# Nanobody variants against an Arthrobacter DUF397 protein

The target was a DUF397 domain-containing protein from an unclassified Arthrobacter.

Target sequence: MIPKTVSELQYQIAQTRISPASYSIGEFGDDRSCIVQAPDGDWETFNGERGKKLDLRRWDDEGDACVFFVGTLWAQTMQLLHKDNL

Starting nanobody, numbered sequentially along the chain: QVQLVESGGGLVQPGGSLRLSCAASGFTVNNNNMGWFRQDPGKEREFVAALLAILGPTAYADSVKGRFTISRDNAKNTLYLQMNNPKPEDTAVYYCARIALDIGRDTDDLADYWGQGTQVTVSS

Computed backbone of the complex, before any changes:
């Protein structure tokens, strides 16, 4: 089941070999896909770059944020696979 | 200790079918990005098919799309590649791999573990 909470997301992703350098959950991280909760309770997804949030999206629903976040990880993987790297 | 063991390779006629298996130990196939790659002698390995972690989609190289199907059996911790309607250009050594891609990283390897490979030969 695709995780609908950050707690379940963290549990599932910790059991994968997806590189920890590819994501940040619960806090900002440079050069990776991020999902964090804003002070007002909304959820944010973005790519960190030099202290800035690129492609920032806000979500009032935690589950929608989680699904989008996992989708960014899938998309990154598929893009690299289709380049036929070693 | 991680181990990937491919089986099921061999000679197949065009228009036939063949199923490759990859038995995994030391980790759970279901929790990981898994893939099949292939290599001709003297060439780089090329992507064939992948199954992505966290209930992710399947992905296929354009050259095999519609003919090959990747799947897994979680009870057996085994990855499969069903090869339908194979062509002579599908002749290669096929490798099962655990994919360990890193965003924005320069890496020579898409995977942190590879099987030993199984030869598939499609008669012309």
């Amino acid at each position: 089941m695709i995780p609908k909470t950050v707690s379940e997301l963290q549990y599932q992703i910790a059991q994968t070999r997806i590189s920890p350098a590819s994501y940040s959950i619960g806090e900002f991280g440079d050069d990776r896909s991020c999902i964090v909760q804003a002070p007002d309770g909304d959820w944010e997804t973005f790519n960190g770059e030099r202290g800035k949030k690129l492609d920032l999206r806000r979500w009032d629903d935690e589950g929608d944020a989680c699904v989008f976040f996992v989708g960014t990880l899938w998309a990154q993987t598929m893009q690299l696979l289709h380049k036929d790297n070693l | 200790q991680v181990q990937l063991v491919e089986s099921g390779g061999g000679l197949v006629q065009p228009g036939g079918s063949l199923r490759l298996s990859c038995a995994a130990s030391g980790f759970t196939v279901n929790n990981n990005n898994m893939g099949w790659f292939r290599q001709d002698p003297g060439k780089e390995r090329e992507f064939v098919a992948a199954l992505l972690a966290i209930l992710g989609p399947t992905a296929y190289a354009d050259s095999v799309k519609g003919r090959f199907t990747i799947s897994r059996d979680n009870a057996k911790n085994t990855l499969y590649l069903q090869m339908n309607n194979p062509k002579p250009e599908d002749t290669a050594v096929y490798y099962c791999a655990r994919i360990a891609l890193d965003i924005g990283r320069d890496t020579d390897d898409l995977a942190d573990y590879w099987g030993q490979g199984t030869q598939v030969t499609v008669s012309s």

All structures and binding effects described here were computed, and none is an experimental observation.

## CDR contacts with the target's helical face

The Ile99Lys mutation in CDR3 made the nanobody a poorer predicted binder, and the starting design remained the parent. Ile99 had rested against target Leu81, whereas the lysine variant could not be placed reliably on the target. A charged amine was probably a poor partner for this nonpolar surface.

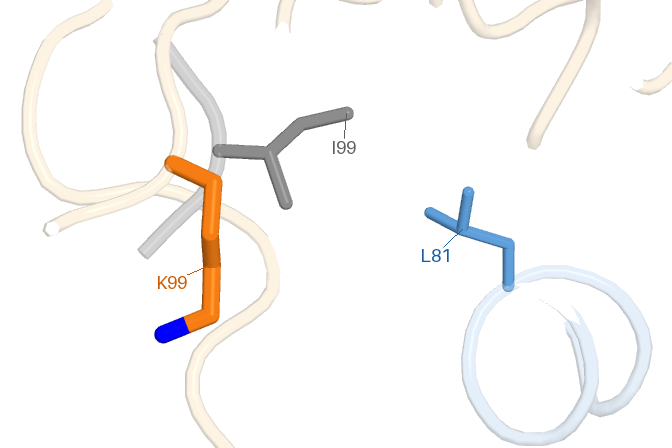
Ile99Lys overlaid on the parent's pose near target Leu81, with the old side chain in gray, the new one in orange and target residues in blue. These views use one predicted model apiece and draw its polar contacts as dashes; only those that persist from model to model count as bonds in the text.

Ala53Phe, in CDR2, was predicted to be harmless but no improvement, and was not kept. The backbone hydrogen bond to target Trp74 survived, and the ring reached target Thr16, Ile18, Val70, Leu73 and Trp74. However, binder Ile54 exchanged target Pro3, Ile13 and Thr16 for Gln12, which may have offset the added packing.

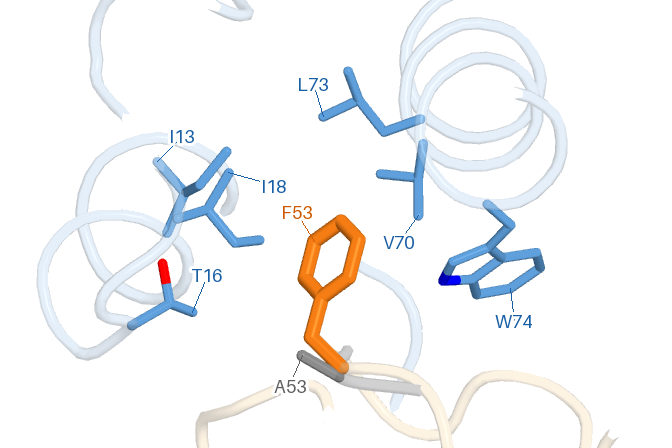
Ala53Phe with target Ile13, Thr16, Ile18, Val70, Leu73 and Trp74.

Asn31Trp in CDR1 and Leu52Met in CDR2 were together predicted to boost binding, and this variant became the parent. Trp31 gave up the asparagine's hydrogen bond to target Gln15 but lay against both Gln12 and Gln15. Met52 kept the leucine's contacts with target Trp74 and Met78 while releasing Thr77, and binder Asn33 gained contact with Trp74. The broad indole or the flexible methionine may have fitted better, but their contributions could not be separated.

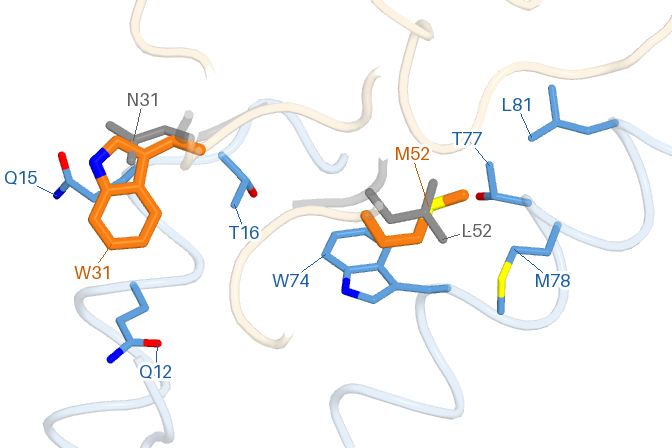
Asn31Trp and Leu52Met with target Gln12, Gln15, Trp74, Thr77 and Met78.

Combining Ala53Asn with Arg98Leu in CDR3 gave a far poorer predicted binder, which was discarded. In the parent, Ala53 had touched target Trp74 and bonded to it through the backbone, while Arg98 lay against target Arg17 despite their like charges. The variant had no dependable pose. Either a polar amide in nonpolar surroundings or the loss of the arginine could have been responsible.

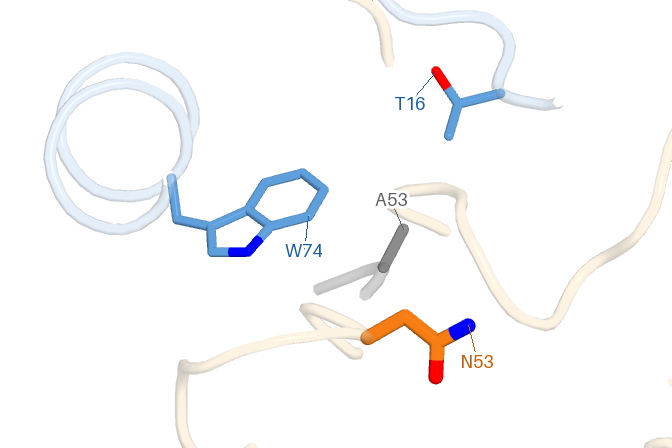
Ala53Asn with target Thr16 and Trp74.

Leu101Val, in CDR3, left predicted binding essentially unchanged, so the parent stood. Both side chains only grazed target Thr77, suggesting that the shorter one had little to lose. Elsewhere, binder Ile54 gained target Pro3, and framework Phe37 lost target Leu81.

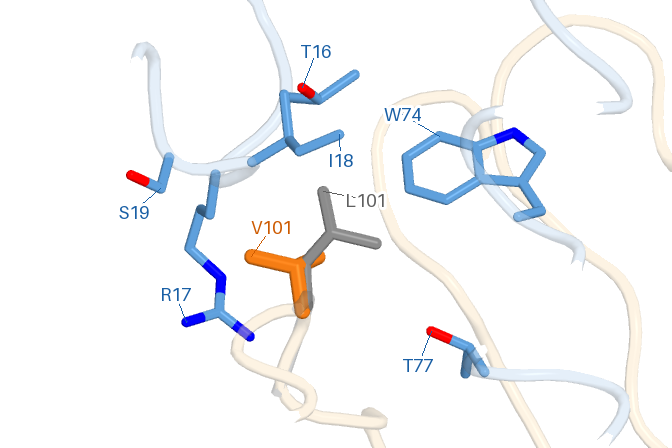
Leu101Val with target Arg17, Ile18, Ser19, Trp74 and Thr77.

The CDR2 mutation Ala50Ser was predicted to be very harmful and was rejected. Ala50 had made only marginal contact with target Leu81, yet with serine no credible complex emerged. So faint a contact did not explain the size of the effect, although burying a hydroxyl without a partner may have been costly.

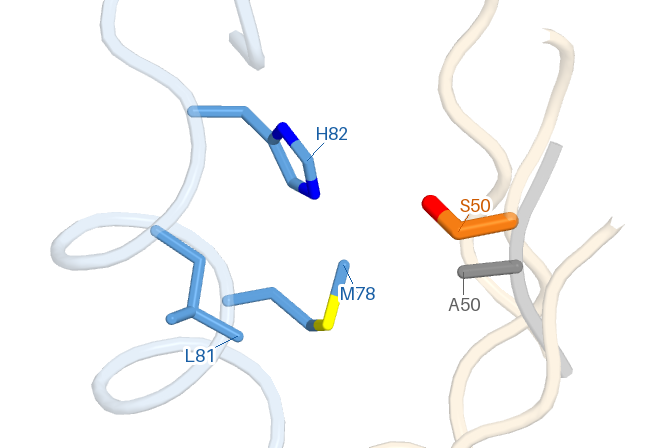
Ala50Ser with target Met78, Leu81 and His82.

Arg98Tyr paired with Leu101Val was predicted to diminish binding sharply, and the parent was retained. Tyr98 stayed against target Arg17 and hydrogen-bonded to its backbone, but the salt bridge from binder Asp112 to Arg17 disappeared. Val101 merely skimmed the surface around target Thr77. Since Leu101Val alone had been neutral, Arg98Tyr was the likelier cause. The arginine may have helped position Asp112, outweighing any repulsion from the target's Arg17.

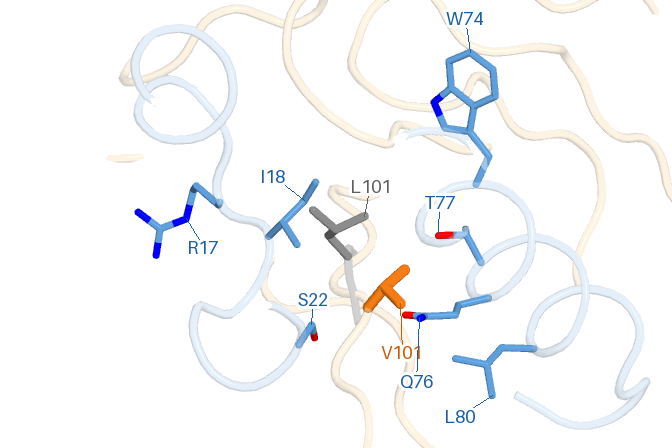
Leu101Val, in the variant also carrying Arg98Tyr, with target Arg17, Ile18, Gln76, Thr77 and Leu80.

## The CDR2 tip and CDR1

With Leu55Ile in CDR2, the nanobody was a better predicted binder, and the mutation was carried forward. Leu55 had contacted target Ile2, Val67 and Val70, while isoleucine kept only the valines. The contacts therefore did not account for the gain, though branching nearer the backbone may have suited the loop.

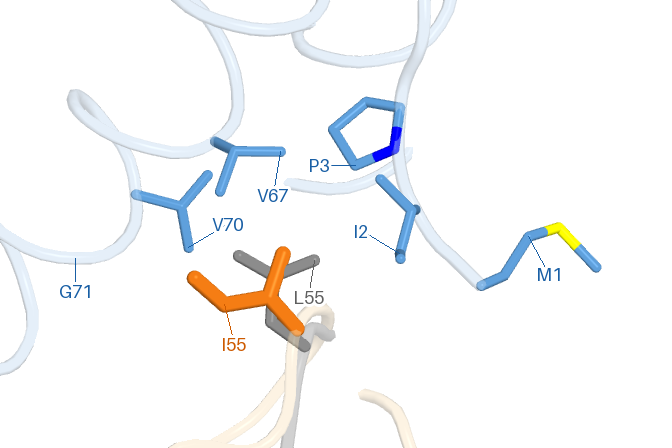
Leu55Ile with target Ile2, Val67 and Val70.

Ile55Trp and Pro57Leu, both in CDR2, were jointly predicted to boost binding greatly, giving a new parent. In a shifted pose, Trp55 left target Val67, kept Val70, reached Ile2, Pro3, Leu9 and Ile13, and hydrogen-bonded to Gln12. Leu57 retained the proline's contact with target Trp74 but not Met78. In CDR1, Trp31 formed a backbone-to-backbone hydrogen bond with target Arg17, and Asn32 also bonded to that arginine.

An indole offers both a wide nonpolar face and a hydrogen-bond donor, which plausibly suited this patch. Removing the proline may also have let the loop resettle, so the gain belonged to the pair.

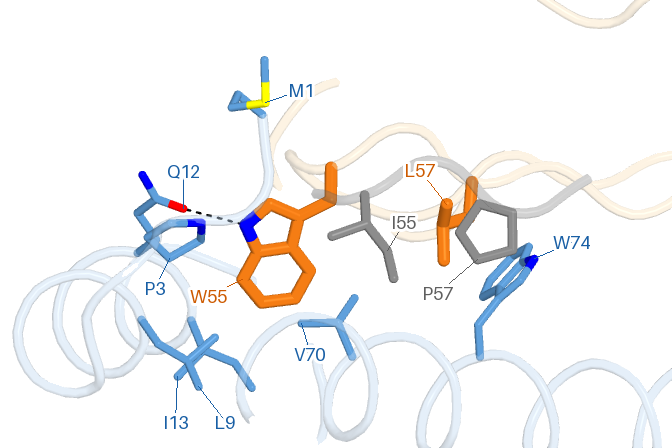
Ile55Trp and Pro57Leu with target Pro3, Leu9, Gln12, Ile13, Val70 and Trp74.

The variant carrying Trp31Asn and Trp55Leu was a much poorer predicted binder and was set aside. Asn31 recovered its hydrogen bond to target Gln15, but both CDR1 bonds to target Arg17 were lost. Leu55 held only target Ile2 and Val70, leaving Pro3, Leu9, Ile13 and the Gln12 bond behind. Leucine appeared too small for the patch, although both mutations may have contributed.

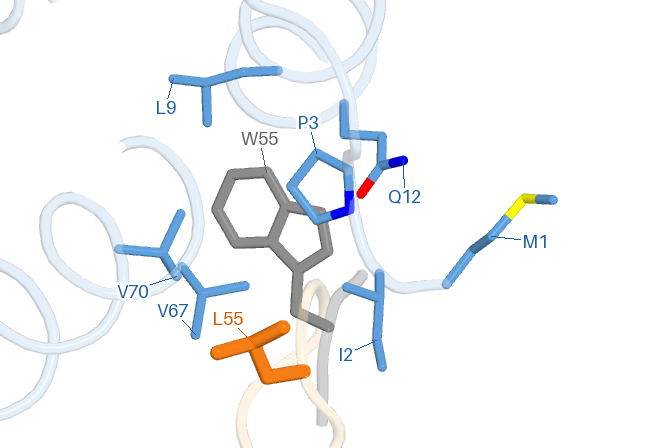
Trp55Leu with target Ile2, Pro3, Leu9, Gln12 and Val70.

Trp31Gln with Ile103Thr in CDR3 was predicted to be harmless, and without a gain it did not replace the parent. Gln31 preserved the contact with target Gln15 and the backbone bond to Arg17, and added a hydrogen bond to the Gln15 backbone. Thr103 lay against target Arg17, whereas isoleucine had met Ser22 and Gln76. Unless the mutations offset each other, position 31 did not require an aromatic ring.

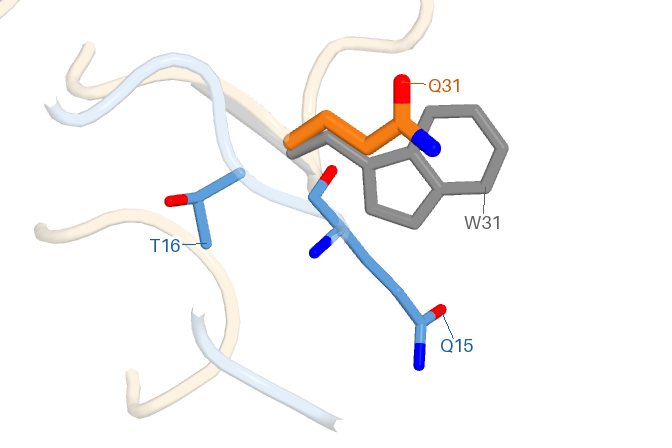
Trp31Gln with target Gln15 and Thr16.

## The CDR loops around target residues 15 to 21

The CDR3 mutation Asp102Tyr was predicted to diminish binding and was not adopted. Asp102 had lightly touched target Ser19, Ala21 and Leu80, and the tyrosine only brushed Arg17 and Ser19. These contacts gave no clear explanation. The ring found little to pack against, and the lost negative charge may have been useful near target Arg17.

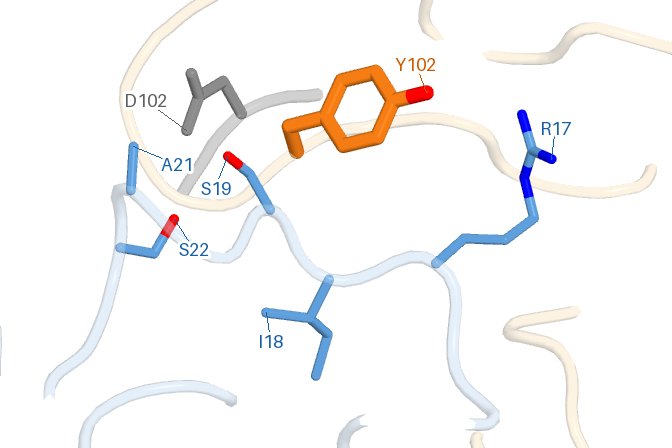
Asp102Tyr with target Arg17, Ser19 and Ala21.

Together, Trp31Asp and Trp55Leu were predicted to be severely harmful, leaving the parent in place. The pose moved, Asp31 made only glancing contact with target Gln15 and Thr16, and the CDR1 bonds to target Arg17 were lost. Leu55 again reached just Ile2 and Val70 on the target. Two large losses sharing Trp55Leu pointed to the value of that tryptophan, but each also placed a short side chain at position 31.

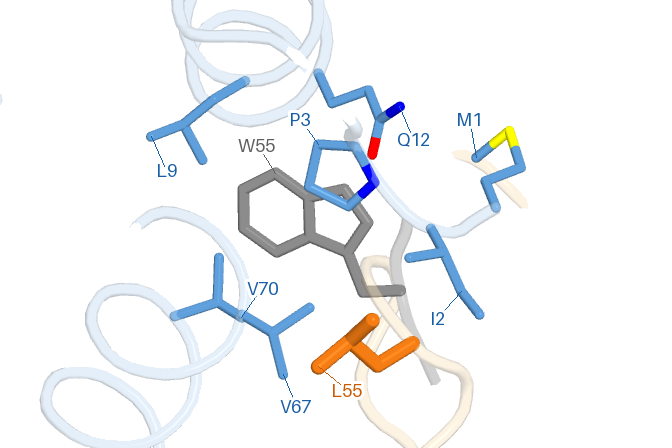
Trp55Leu, in the variant also carrying Trp31Asp, with target Ile2, Pro3, Leu9, Gln12 and Val70.

## The surroundings of target Trp74

Leu57Ile and Thr58Tyr in CDR2 yielded a far poorer predicted binder, and neither was kept. Ile57 still lay against target Trp74, but Tyr58 lost the threonine's backbone hydrogen bond to it and scarcely reached it. Binder Trp31 and Asn32 also lost their bonds to target Arg17. The added branching or bulk may have displaced the CDR2 backbone and disturbed the wider interface.

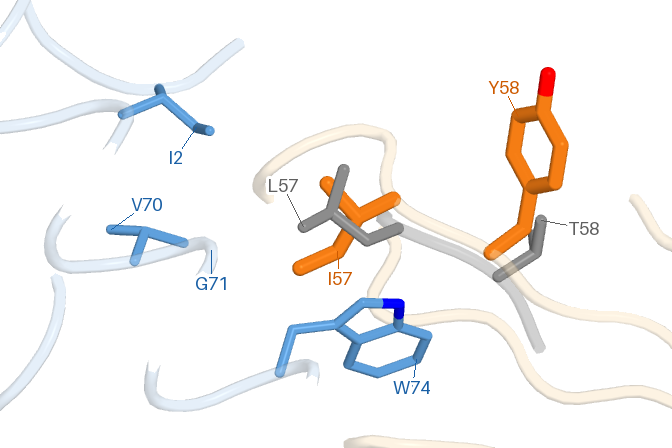
Leu57Ile and Thr58Tyr with target Ile2, Val70, Gly71 and Trp74.

The pairing of Asn33Ser in CDR1 with Met52Phe was predicted to be harmful, so the parent was unchanged. Asn33 had grazed target Ile18, Trp74 and Thr77, and serine grazed only Trp74. Phe52 kept target Trp74 but traded Val70 for Thr16 and Ile18, while binder Ala53 lost Thr16. The CDR1 bonds to target Arg17 broke again, perhaps because the rigid ring crowded its neighbors or the smaller serine supported the loop less well.

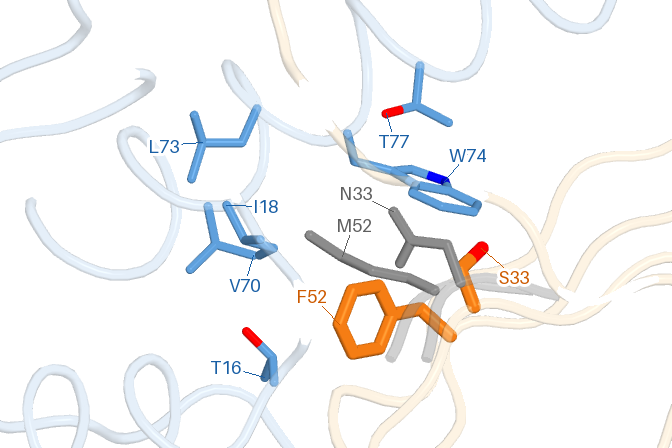
Asn33Ser and Met52Phe with target Thr16, Ile18, Val70, Trp74 and Thr77.

Predicted binding was indifferent to Leu51Val in CDR2, which was not carried forward. Leucine and valine each made minimal contact with target Trp74, and the rest of the interface held steady. This side chain probably contributed little directly.

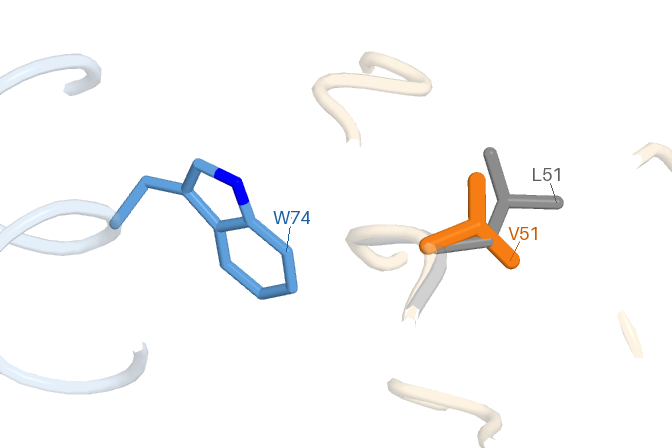
Leu51Val with target Trp74.

Leu57Phe combined with Gly104Tyr in CDR3 was a poorer predicted binder than the parent and was dropped. Phe57 added target Ile2, Val70 and Gly71 to the leucine's contact with Trp74. Gly104 had been at the fringe of target Ser22, whereas tyrosine lay against target Ser22, Asp31 and Arg32 and bonded to the backbone of target Arg32 and Ser33. The added contacts did not explain the decline, which might have reflected crowding in CDR2 or the loss of glycine's flexibility.

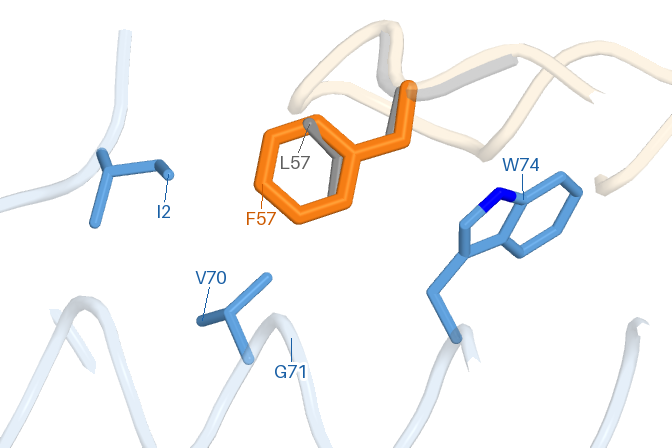
Leu57Phe with target Ile2, Val70, Gly71 and Trp74.

## The interface as a whole

The best design overall carried Asn31Trp, Leu52Met, Leu55Trp and Pro57Leu. It was a far better predicted binder than the starting nanobody, and its interface was modelled with confidence.

Final sequence: QVQLVESGGGLVQPGGSLRLSCAASGFTVNWNNMGWFRQDPGKEREFVAALMAIWGLTAYADSVKGRFTISRDNAKNTLYLQMNNPKPEDTAVYYCARIALDIGRDTDDLADYWGQGTQVTVSS

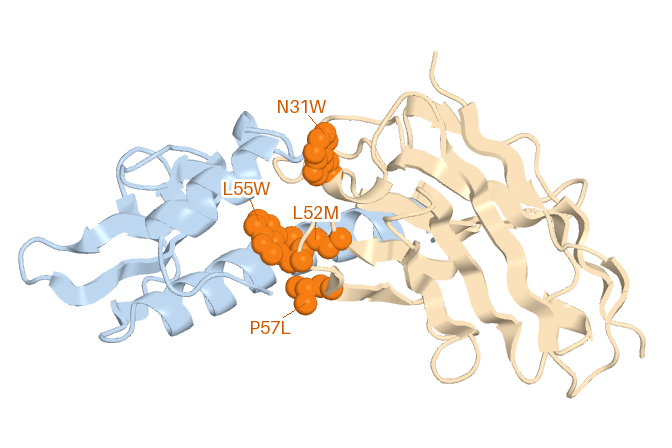
The whole final complex, with the target in pale blue, the binder in pale orange and side chains that differ from the start as orange spheres.

The predictions favored a largely nonpolar CDR2. Tryptophan at binder position 55 covered target Ile2, Pro3, Leu9, Ile13 and Val70 while bonding to Gln12. Binder Ala50, Met52, Leu57 and Ala59 surrounded target Trp74, and the Thr58 backbone hydrogen-bonded to it. Further along, framework Phe47 and CDR3 Ile99 and Leu101 supplied nonpolar contacts to target Leu81.

At target Gln15 and Arg17, the predictions favored a preserved polar network. This comprised tryptophan or glutamine at binder position 31, hydrogen bonding from Asn32, and the Asp112 salt bridge with Arg98 left in place. The nanobody tolerated valine at 51 or 101, phenylalanine at 53 and, alongside Gln31, threonine at 103.

The clearest changes to avoid were serine at binder position 50, lysine at 99 and tyrosine at 102, each unfavorable on its own. Replacing Arg98, reducing Trp55 to leucine, or adding aromatic rings at 52, 57, 58 or 104 was also disfavored, though only tested alongside other mutations. Extra contact alone did not ensure better predicted binding, and several of the poorer variants had lost bonds to target Arg17.